# Substitutions in a minibinder against XisI

XisI is a bacterial protein, and the chain used here may represent a single domain of it. The site is a stretch of strand surface, partly hydrophobic and partly charged, bordered by a proline-containing loop and a loop rich in glycine and glutamate. The binder is a 66-residue miniprotein.

Target sequence: MDRINNYREIIQKIILSYTKIPYPDENIKLETVFDTQQDRYLLMIVGREKINSKYSATKRVHGCLIHVDIWDDKIWIQQDGTEEGIARDLLDAGITKDKIVLAFYDPQIREETGFAIA

Starting binder: RLIPVEDVEVELKGDKVTIRFQGRTIEKTVPNPSAPFLLIRDGWFVFLFQRDGDNYRAIAAFEAPQ

The predicted pose of the binder on its target:
């Protein structure tokens, strides 16, 4: 189905756009994980931060900034740590609200958003 | 150009994030204030935040003039 392939291309393009930010040479980076077989699309933050001392205080940084699935013919935003929102990016790319689930909300809250409930 | 993360104060109230650094104040509304990480950009400034309990803390801050 051309619709699902279109979703895959749009999602990958949106997530890749966040990797274009020229992060300085720090020990923190953004890594994409794209599984087009299972339709799982993630942007991970990976690295270590220096807390406040020369040698002894680093803290592991590892987690998810963005997580998007394609499932049941819809786009599921499982995690969104962006300021403007992945849903806005999808709408700007021509995907309609009825195909987008804000999965980080409880379903009761989704009813008030105009996006798909499930 | 790096901004020392100790110079960045961040507050979360509802879905609003207030960032104070180097005499500046930035306010943003975020779609998921419960997210474990936030990426916030304002002009040339870029911030990465990690959730720490009920608040966020800066883990990276820099200017990215592009």
């Amino acid at each position: 189905m051309d619709r699902i392939n279109n979703y895959r291309e749009i999602i990958q393009k949106i997530i890749l756009s966040y990797t274009k930010i020229p992060y300085p040479d720090e020990n923190i980076k953004l890594e994409t994980v794209f599984d087009t077989q299972q339709d799982r699309y993630l942007l991970m933050i990976v690295g270590r931060e220096k807390i406040n001392s020369k040698y002894s205080a680093t803290k592991r940084v590892h987690g998810c900034l963005i997580h998007v699935d394609i499932w049941d013919d819809k786009i599921w935003i499982q995690q969104d740590g962006t300021e403007e929102g992945i849903a806005r990016d999808l709408l700007d790319a021509g995907i309609t609200k009825d195909k987008i689930v804000l999965a980080f909300y409880d379903p009761q809250i989704r009813e008030e958003t105009g996006f798909a409930i499930a | 150009r790096l901004i020392p993360v100790e110079d960045v104060e961040v507050e979360l109230k509802g879905d609003k994030v207030t960032i104070r650094f180097q005499g500046r104040t930035i306010e943003k509304t975020v779609p998921n204030p419960s997210a474990p990480f936030l990426l916030i950009r304002d002009g040339w400034f870029v911030f990465l935040f990690q959730r720490d309990g009920d608040n966020y803390r800066a883990i990276a801050a820099f200017e990215a003039p592009q």

All structures and binding effects described here are predicted by computation, and none has been measured. Each design makes one or more substitutions in the reference, the best binder so far, and is compared with it. The starting binder is the first reference.

## A35V

With A35V, predicted binding is weaker. The binder's Ala35 sits in a loop, only grazing target Gln79, Asp80 and Gly81. Valine packs against Gly81, but binder Leu38 loses its own contact there, and binder Asn32 loses its hydrogen bond to target Gln79. The branched side chain seems to gain its place at its neighbours' expense.

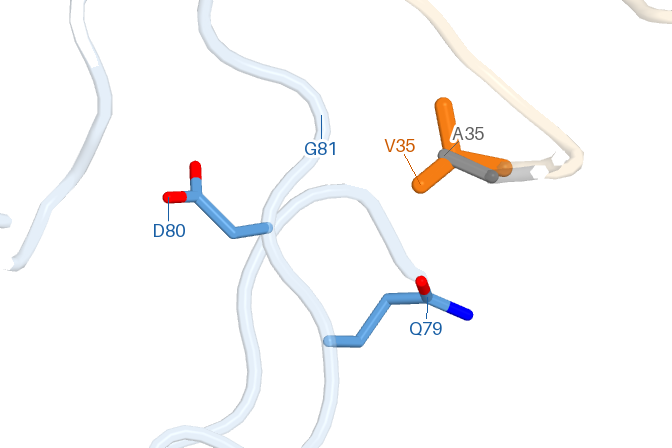
A35V beside target Gln79, Asp80 and Gly81, with the old side chain gray, the new one orange and target residues blue. Dashes in these pictures mark polar contacts in a single prediction; the text counts only contacts that most of the models share.

## N32Q/F49L

N32Q/F49L is a better predicted binder and becomes the reference. In the binder loop, Gln32 keeps asparagine's hydrogen bond to target Gln79 and its packing on Phe104. The longer side chain also lies against Gln79 and hydrogen bonds to the Asp80 backbone. Binder position 49 has no lasting target contact with either residue. Elsewhere, binder Leu48 picks up target Ile45, while binder Pro31 gains target Gly85 but loses a backbone hydrogen bond to Tyr105. Made together, the two substitutions cannot be credited separately.

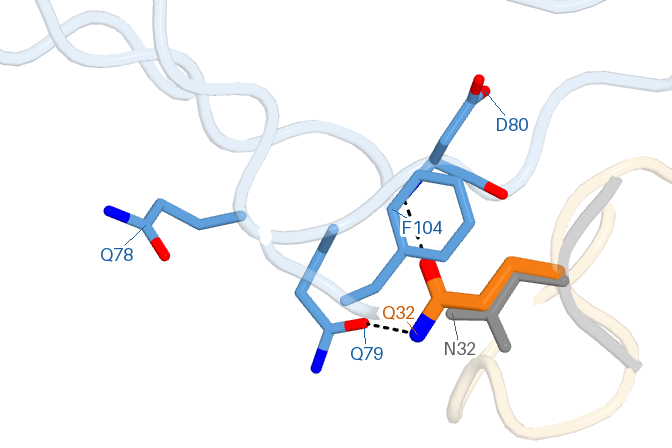
N32Q with target Gln79, Asp80 and Phe104.

## T29E/A64I

T29E/A64I ranks far worse, and no reliable bound arrangement emerges. In the reference, binder Thr29 brushes target Glu83, and binder Ala64 rests on target Pro22. Glutamate could be repelled by Glu83, or the β-branched isoleucine could fit badly in its loop, but there are no dependable new contacts to test either idea.

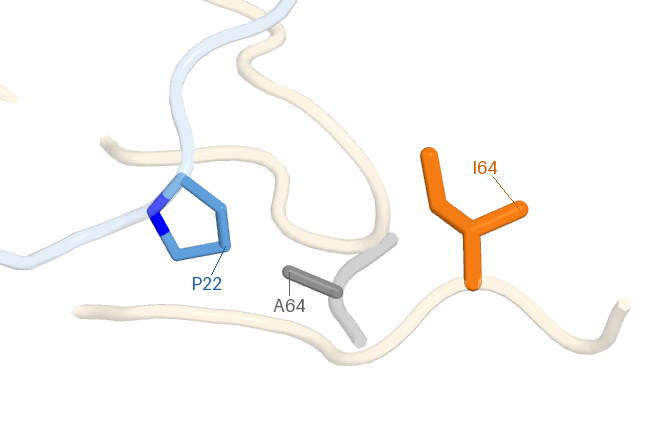
A64I near target Pro22, with the variant laid onto the reference's pose.

## L39F/L48A

Computed binding goes down with L39F/L48A. On binder strand 4, Phe39 keeps leucine's backbone hydrogen bond to target Gly81 and extends its packing from Ile21 and Leu65 to Tyr18, Tyr23 and Leu30. On strand 5, however, Ala48 hardly reaches target Ile45, and binder Val46 and Ala64 lose target Ile21 and Pro22, respectively. The ring may crowd its neighbours, or the loss of Leu48 may outweigh the added packing.

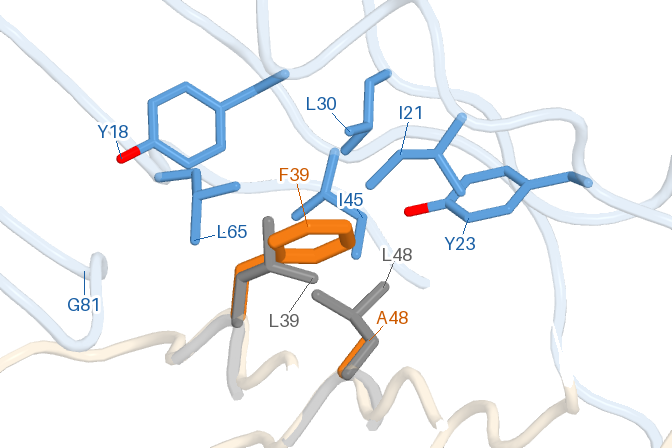
L39F/L48A among target Tyr18, Ile21, Tyr23, Leu30, Ile45 and Leu65.

## D52E

D52E leaves predicted binding about the same. Asp52, on binder strand 5, makes no persistent contact with the target, whereas the longer glutamate forms a salt bridge with target Lys59. Such pairs often yield little net gain, since both charges give up interactions with water. The reference stands.

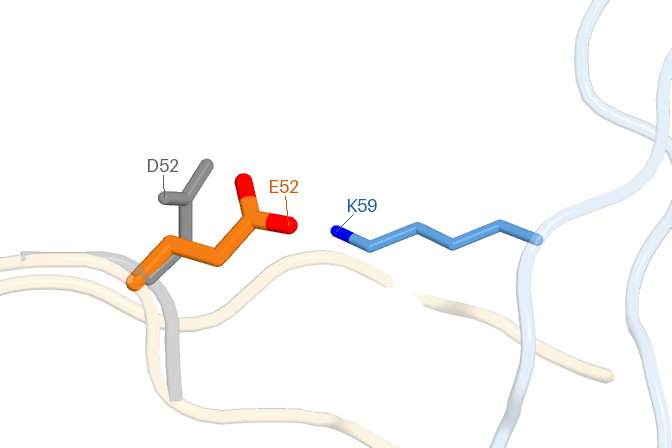
D52E and target Lys59.

## Q50E

The ranking hardly moves with Q50E. Gln50, on the same binder strand, just touches target Glu49, so glutamate brings like charges together. Binder Ile59 also loses target Ile28. Neither carries an evident cost, perhaps because nearby target Lys59 offsets the charge. The substitution is not kept at this step.

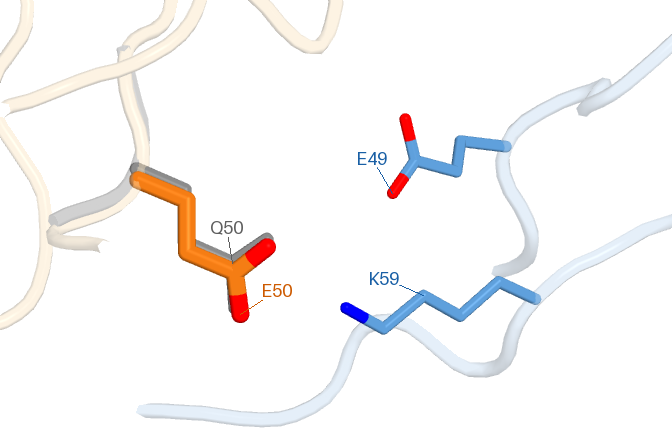
Q50E near target Glu49 and Lys59.

## L2Y/P36L/R41K/Q50S

L2Y/P36L/R41K/Q50S is a poorer predicted binder. Binder Tyr2 keeps leucine's packing on target Pro24, extends it to Asp25 and hydrogen bonds to both backbones. Binder Lys41 preserves the backbone hydrogen bond to target Glu83 and adds packing on Ile21. Against that, binder Leu36 loses most of proline's contact with target Gln79, and binder Ser50 no longer reaches target Glu49. Removing a proline may loosen the binder loop, though the contacts single out no cause.

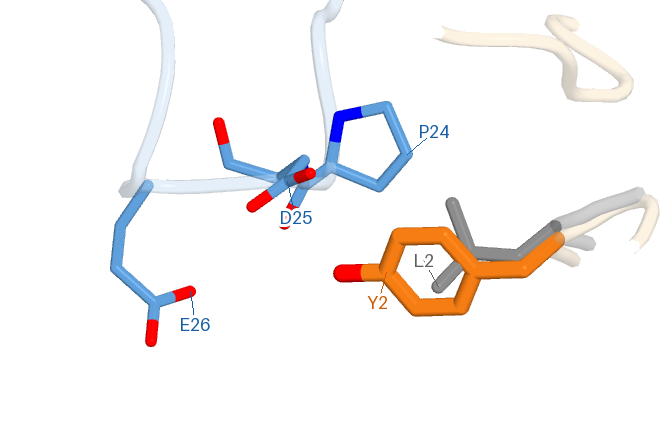
L2Y beside target Pro24, Asp25 and Glu26.

## L38I

L38I ranks about level with the reference and is not retained. Leu38, on binder strand 4, packs on target Gly81, while isoleucine only skims Gly81 and Leu65. This side-chain contact appears to tolerate some loosening.

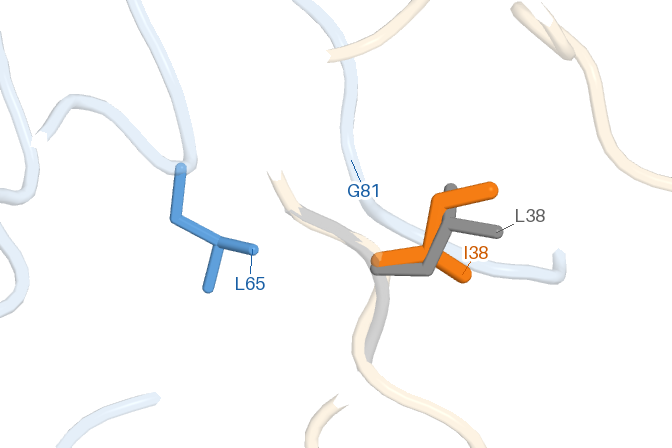
L38I with target Leu65 and Gly81.

## P31M

With P31M, computed binding is essentially unchanged, and the reference stays. The binder's loop residue Pro31 lies against target Thr82, Glu83 and Gly85. Methionine packs instead on Glu84, Gly85 and Phe104 and, having the amide hydrogen that proline lacks, can form a main-chain hydrogen bond with Glu83. The flexibility of its long side chain may cancel what these contacts offer.

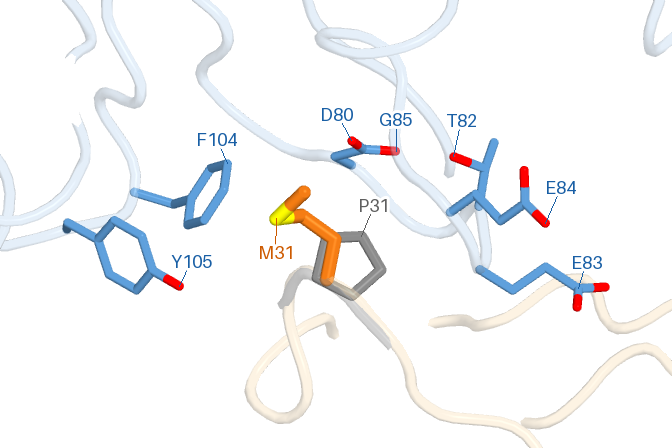
P31M near target Thr82, Glu83, Glu84, Gly85 and Phe104.

## P31V

Predicted binding is stronger with P31V, which becomes the reference. Binder Val31 makes the same main-chain hydrogen bond with target Glu83 that methionine does, and trades proline's packing on Thr82 and Glu83 for Asp80 and Glu84, keeping Gly85. Since methionine brings no gain, the hydrogen bond alone is an insufficient explanation. Valine's compact shape probably fits this target loop with less freedom to lose.

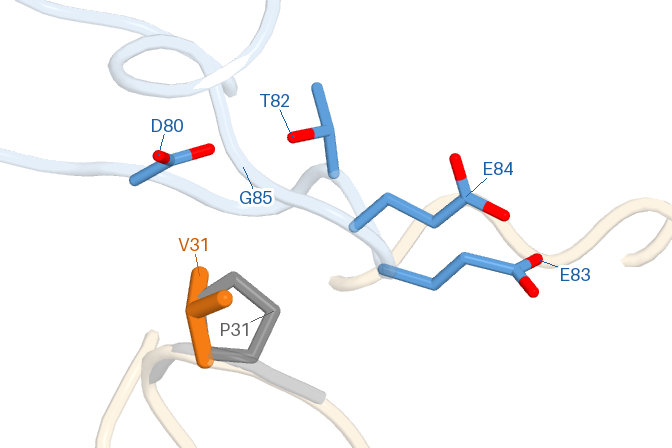
P31V against target Asp80, Glu83, Glu84 and Gly85.

## L39A/R41F/R57Y/F62A

Computed binding falls sharply with L39A/R41F/R57Y/F62A. Binder Ala39 holds target Gly81 and Leu65 but loses Ile21. On strand 6, binder Ala62 retains only Pro24 of the target's Ile21, Tyr23 and Pro24 patch. Binder Phe41 loses the backbone hydrogen bond to target Glu83, and binder Tyr57 replaces a salt bridge to target Glu49 with hydrogen bonds to Glu49 and Lys59. Stripping hydrophobic cover from Ile21 is a plausible cause, but the polar changes may contribute too.

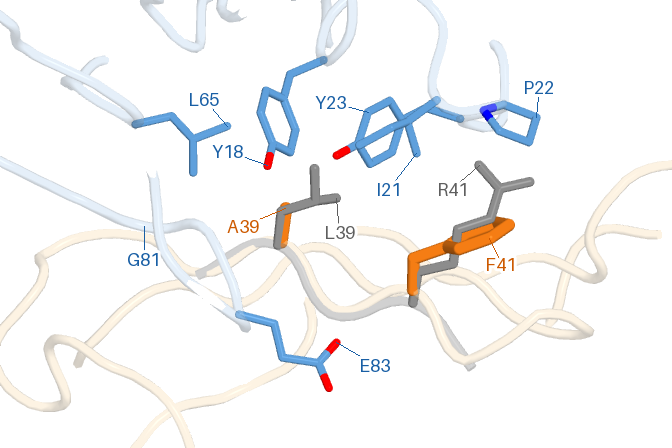
L39A and R41F with target Ile21, Pro22, Leu65, Gly81 and Glu83.

## K28L/F37H/R57K/I59T

K28L/F37H/R57K/I59T is a much poorer predicted binder. Binder Leu28 still packs on target Glu83 but cannot form lysine's salt bridge, and binder Lys57 loses arginine's bridge to target Glu49. Binder Phe37 spans target Ile45, Val61, His62 and Gly63, whereas the smaller, more polar histidine keeps only Ile45 and Gly63. Binder Thr59 lets go of target Ile28. Charge pairing and hydrophobic packing erode together, so their shares are unknown.

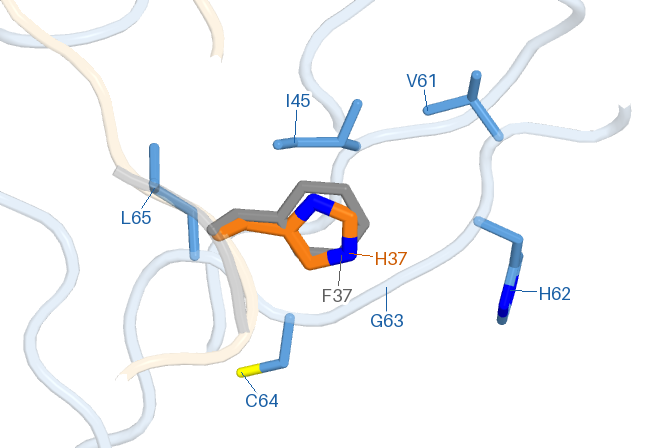
F37H over target Ile45, Val61, His62 and Gly63.

## Q50E/D52E/A60L/A64L

Q50E/D52E/A60L/A64L ranks better and is the new reference. The binder's glutamates behave as before, Glu50 lying near target Glu49 and Glu52 pairing with target Lys59. On strand 6, binder Leu60 reaches target Asp25, where alanine has no regular contact, and binder Leu64 puts a larger hydrophobic side chain on target Pro22. Binder Val46 and Ile59 lose target Ile21 and Ile28, respectively.

Each glutamate is neutral alone in an earlier reference, which points toward the leucines, although neither is isolated. Position 64 can evidently take a larger residue, so bulk alone is unlikely to explain T29E/A64I.

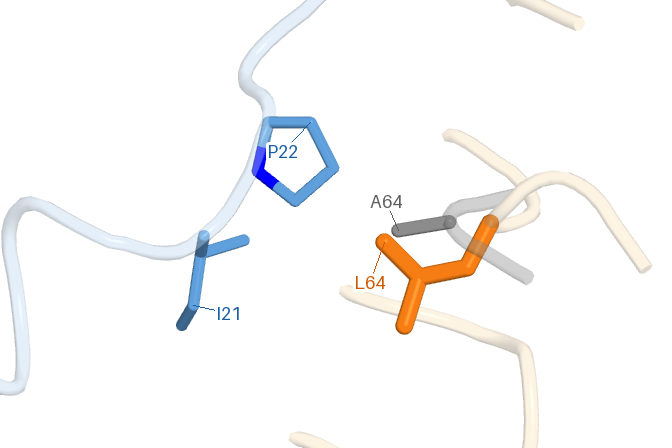
A64L beside target Ile21 and Pro22.

## Q32M/L60S

Q32M/L60S weakens predicted binding. Binder Met32 packs on target Gln79, Asp80 and Phe104, but has no amide to make glutamine's hydrogen bonds. Binder Ser60 exchanges leucine's packing on target Asp25 for a hydrogen bond. Either the lost polar anchoring or the smaller side chain at 60 could be responsible.

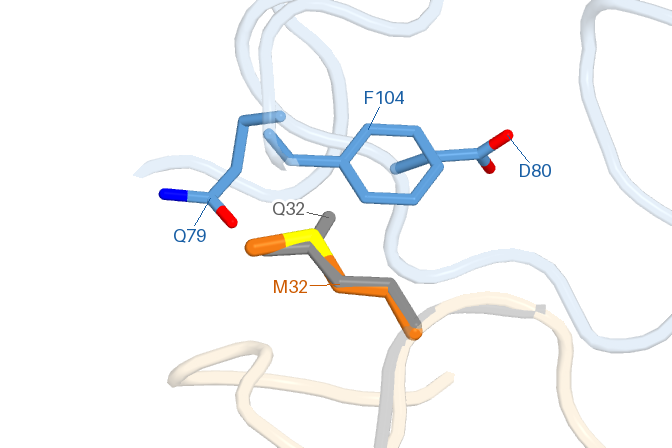
Q32M with target Gln79, Asp80 and Phe104.

## Q32N

Q32N makes no appreciable difference to computed binding, so Gln32 stays. Binder Asn32 keeps the hydrogen bond to target Gln79 and the packing on Phe104, but no longer reaches the Asp80 backbone. Binder Val31 gains a backbone hydrogen bond to target Tyr105, while binder Leu60 leaves target Asp25. Either amide serves in this background, which cautions against attributing the N32Q/F49L gain to glutamine alone.

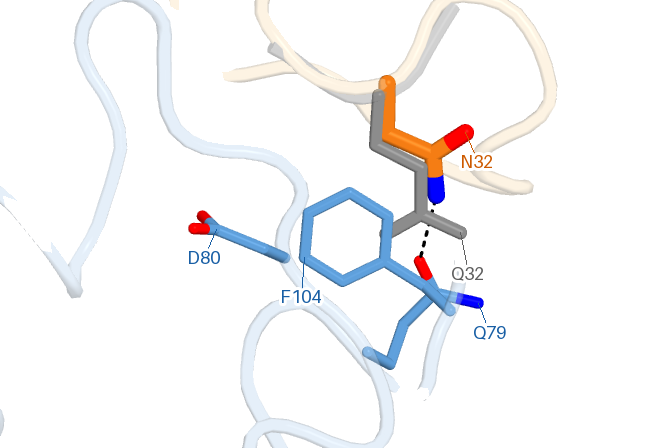
Q32N near target Gln79, Asp80 and Phe104.

## K28I/R41P/F62I/P65E

Predicted binding is far weaker with K28I/R41P/F62I/P65E. Target Glu83 loses both its salt bridge to binder position 28 and its hydrogen bond to the backbone at binder position 41, where proline is also a poor fit for a strand. Binder Ile62 abandons the ring's contacts with target Ile21, Tyr23 and Pro24 and merely grazes Pro22. Binder Glu65 loses proline's faint contact with Pro22. Both target loops are less well held, which probably accounts for the size of the drop.

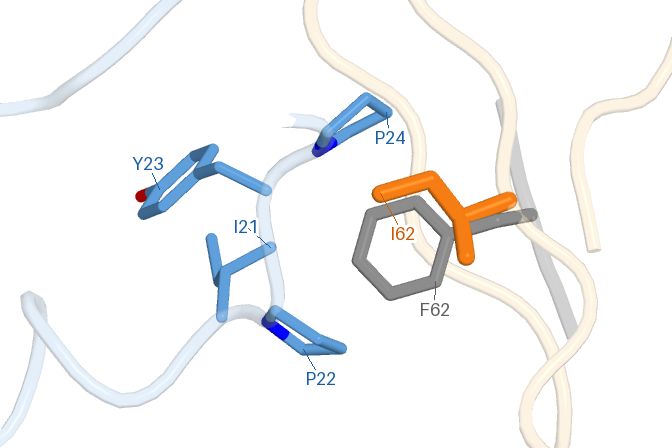
F62I beside target Ile21, Pro22, Tyr23 and Pro24.

## V31D

V31D ranks worse. Binder Asp31 gives up valine's packing on target Asp80, Glu84 and Gly85 and its main-chain hydrogen bond with Glu83, making a backbone hydrogen bond to Tyr105 instead. Its carboxylate also sits close to target Asp80. Repulsion in this acidic region, together with the lost packing, is the likely explanation.

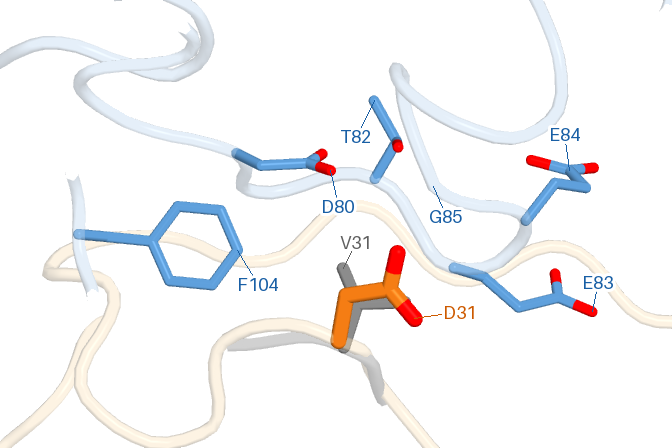
V31D among target Asp80, Glu83, Glu84 and Gly85.

## K28Y/F37Y/L39A/I40V

Computed binding goes down steeply with K28Y/F37Y/L39A/I40V. Binder Tyr37 keeps phenylalanine's contacts, and binder Val40, like isoleucine, only brushes target Glu83. The visible losses lie elsewhere. Binder Tyr28 packs on Glu83 without a salt bridge, binder Ala39 loses target Tyr18, and binder Val31 loses its main-chain hydrogen bond with Glu83 and its packing on Glu84. Weaker anchoring on this target loop may be the cause, though a cost from the Tyr37 hydroxyl cannot be excluded.

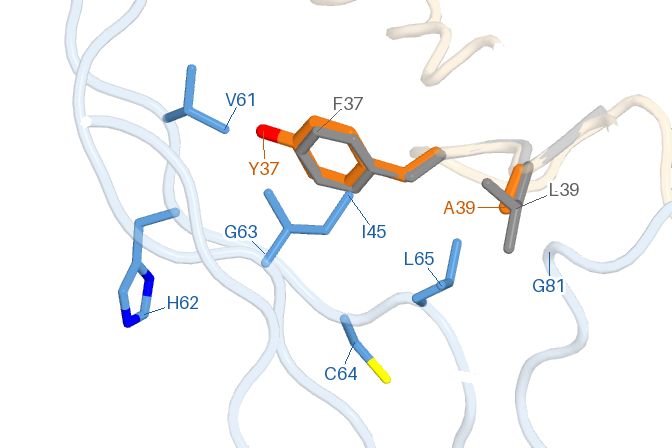
F37Y and L39A with target Ile45, Val61, His62, Gly63, Leu65 and Gly81.

## The best design

The best design is the reference established by Q50E/D52E/A60L/A64L. Relative to the start it carries P31V/N32Q/F49L/Q50E/D52E/A60L/A64L. It is a far better predicted binder, and its interface is modelled with confidence.

Final binder: RLIPVEDVEVELKGDKVTIRFQGRTIEKTVVQPSAPFLLIRDGWFVFLLEREGDNYRAILAFELPQ

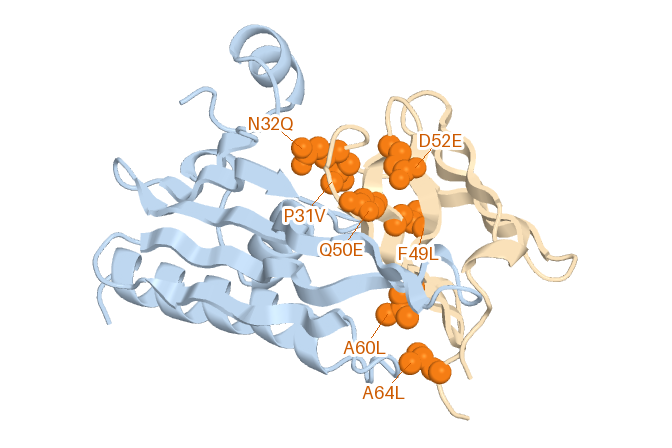
The final complex, with the target pale blue, the binder pale orange and side chains that differ from the start as orange spheres.

## What XisI wants from a binder

The predictions favor a binder that holds the target's Gly81–Gly85 loop through main-chain hydrogen bonds, made here from binder positions 31, 39 and 41. Position 31 has the clearest preference: compact valine does better than proline, methionine offers no gain, and aspartate does worse than valine. At binder position 32, either asparagine or glutamine supplies an amide for target Gln79.

They also favor keeping the hydrophobic cover, with binder Phe37 over target Ile45 and Val61–Gly63, Leu39 on Tyr18 and Leu65, Leu48 on Ile45, and Phe62 on Ile21, Tyr23 and Pro24. Leucines at binder positions 60 and 64 appear useful along that same target loop. Among the charges, binder Lys28 pairs with target Glu83 and binder Arg57 with target Glu49, and every design replacing either ranks far worse. All these preferences are inferred from combined substitutions. Binder positions 38, 50 and 52 each tolerate a conservative change alone.

The predictions argue against an acid at binder position 31, valine at 35, and combinations that shrink the hydrophobic side chains or loosen the hold on target Glu83. An added contact is not enough in itself, as several designs gain one with no rise in predicted binding.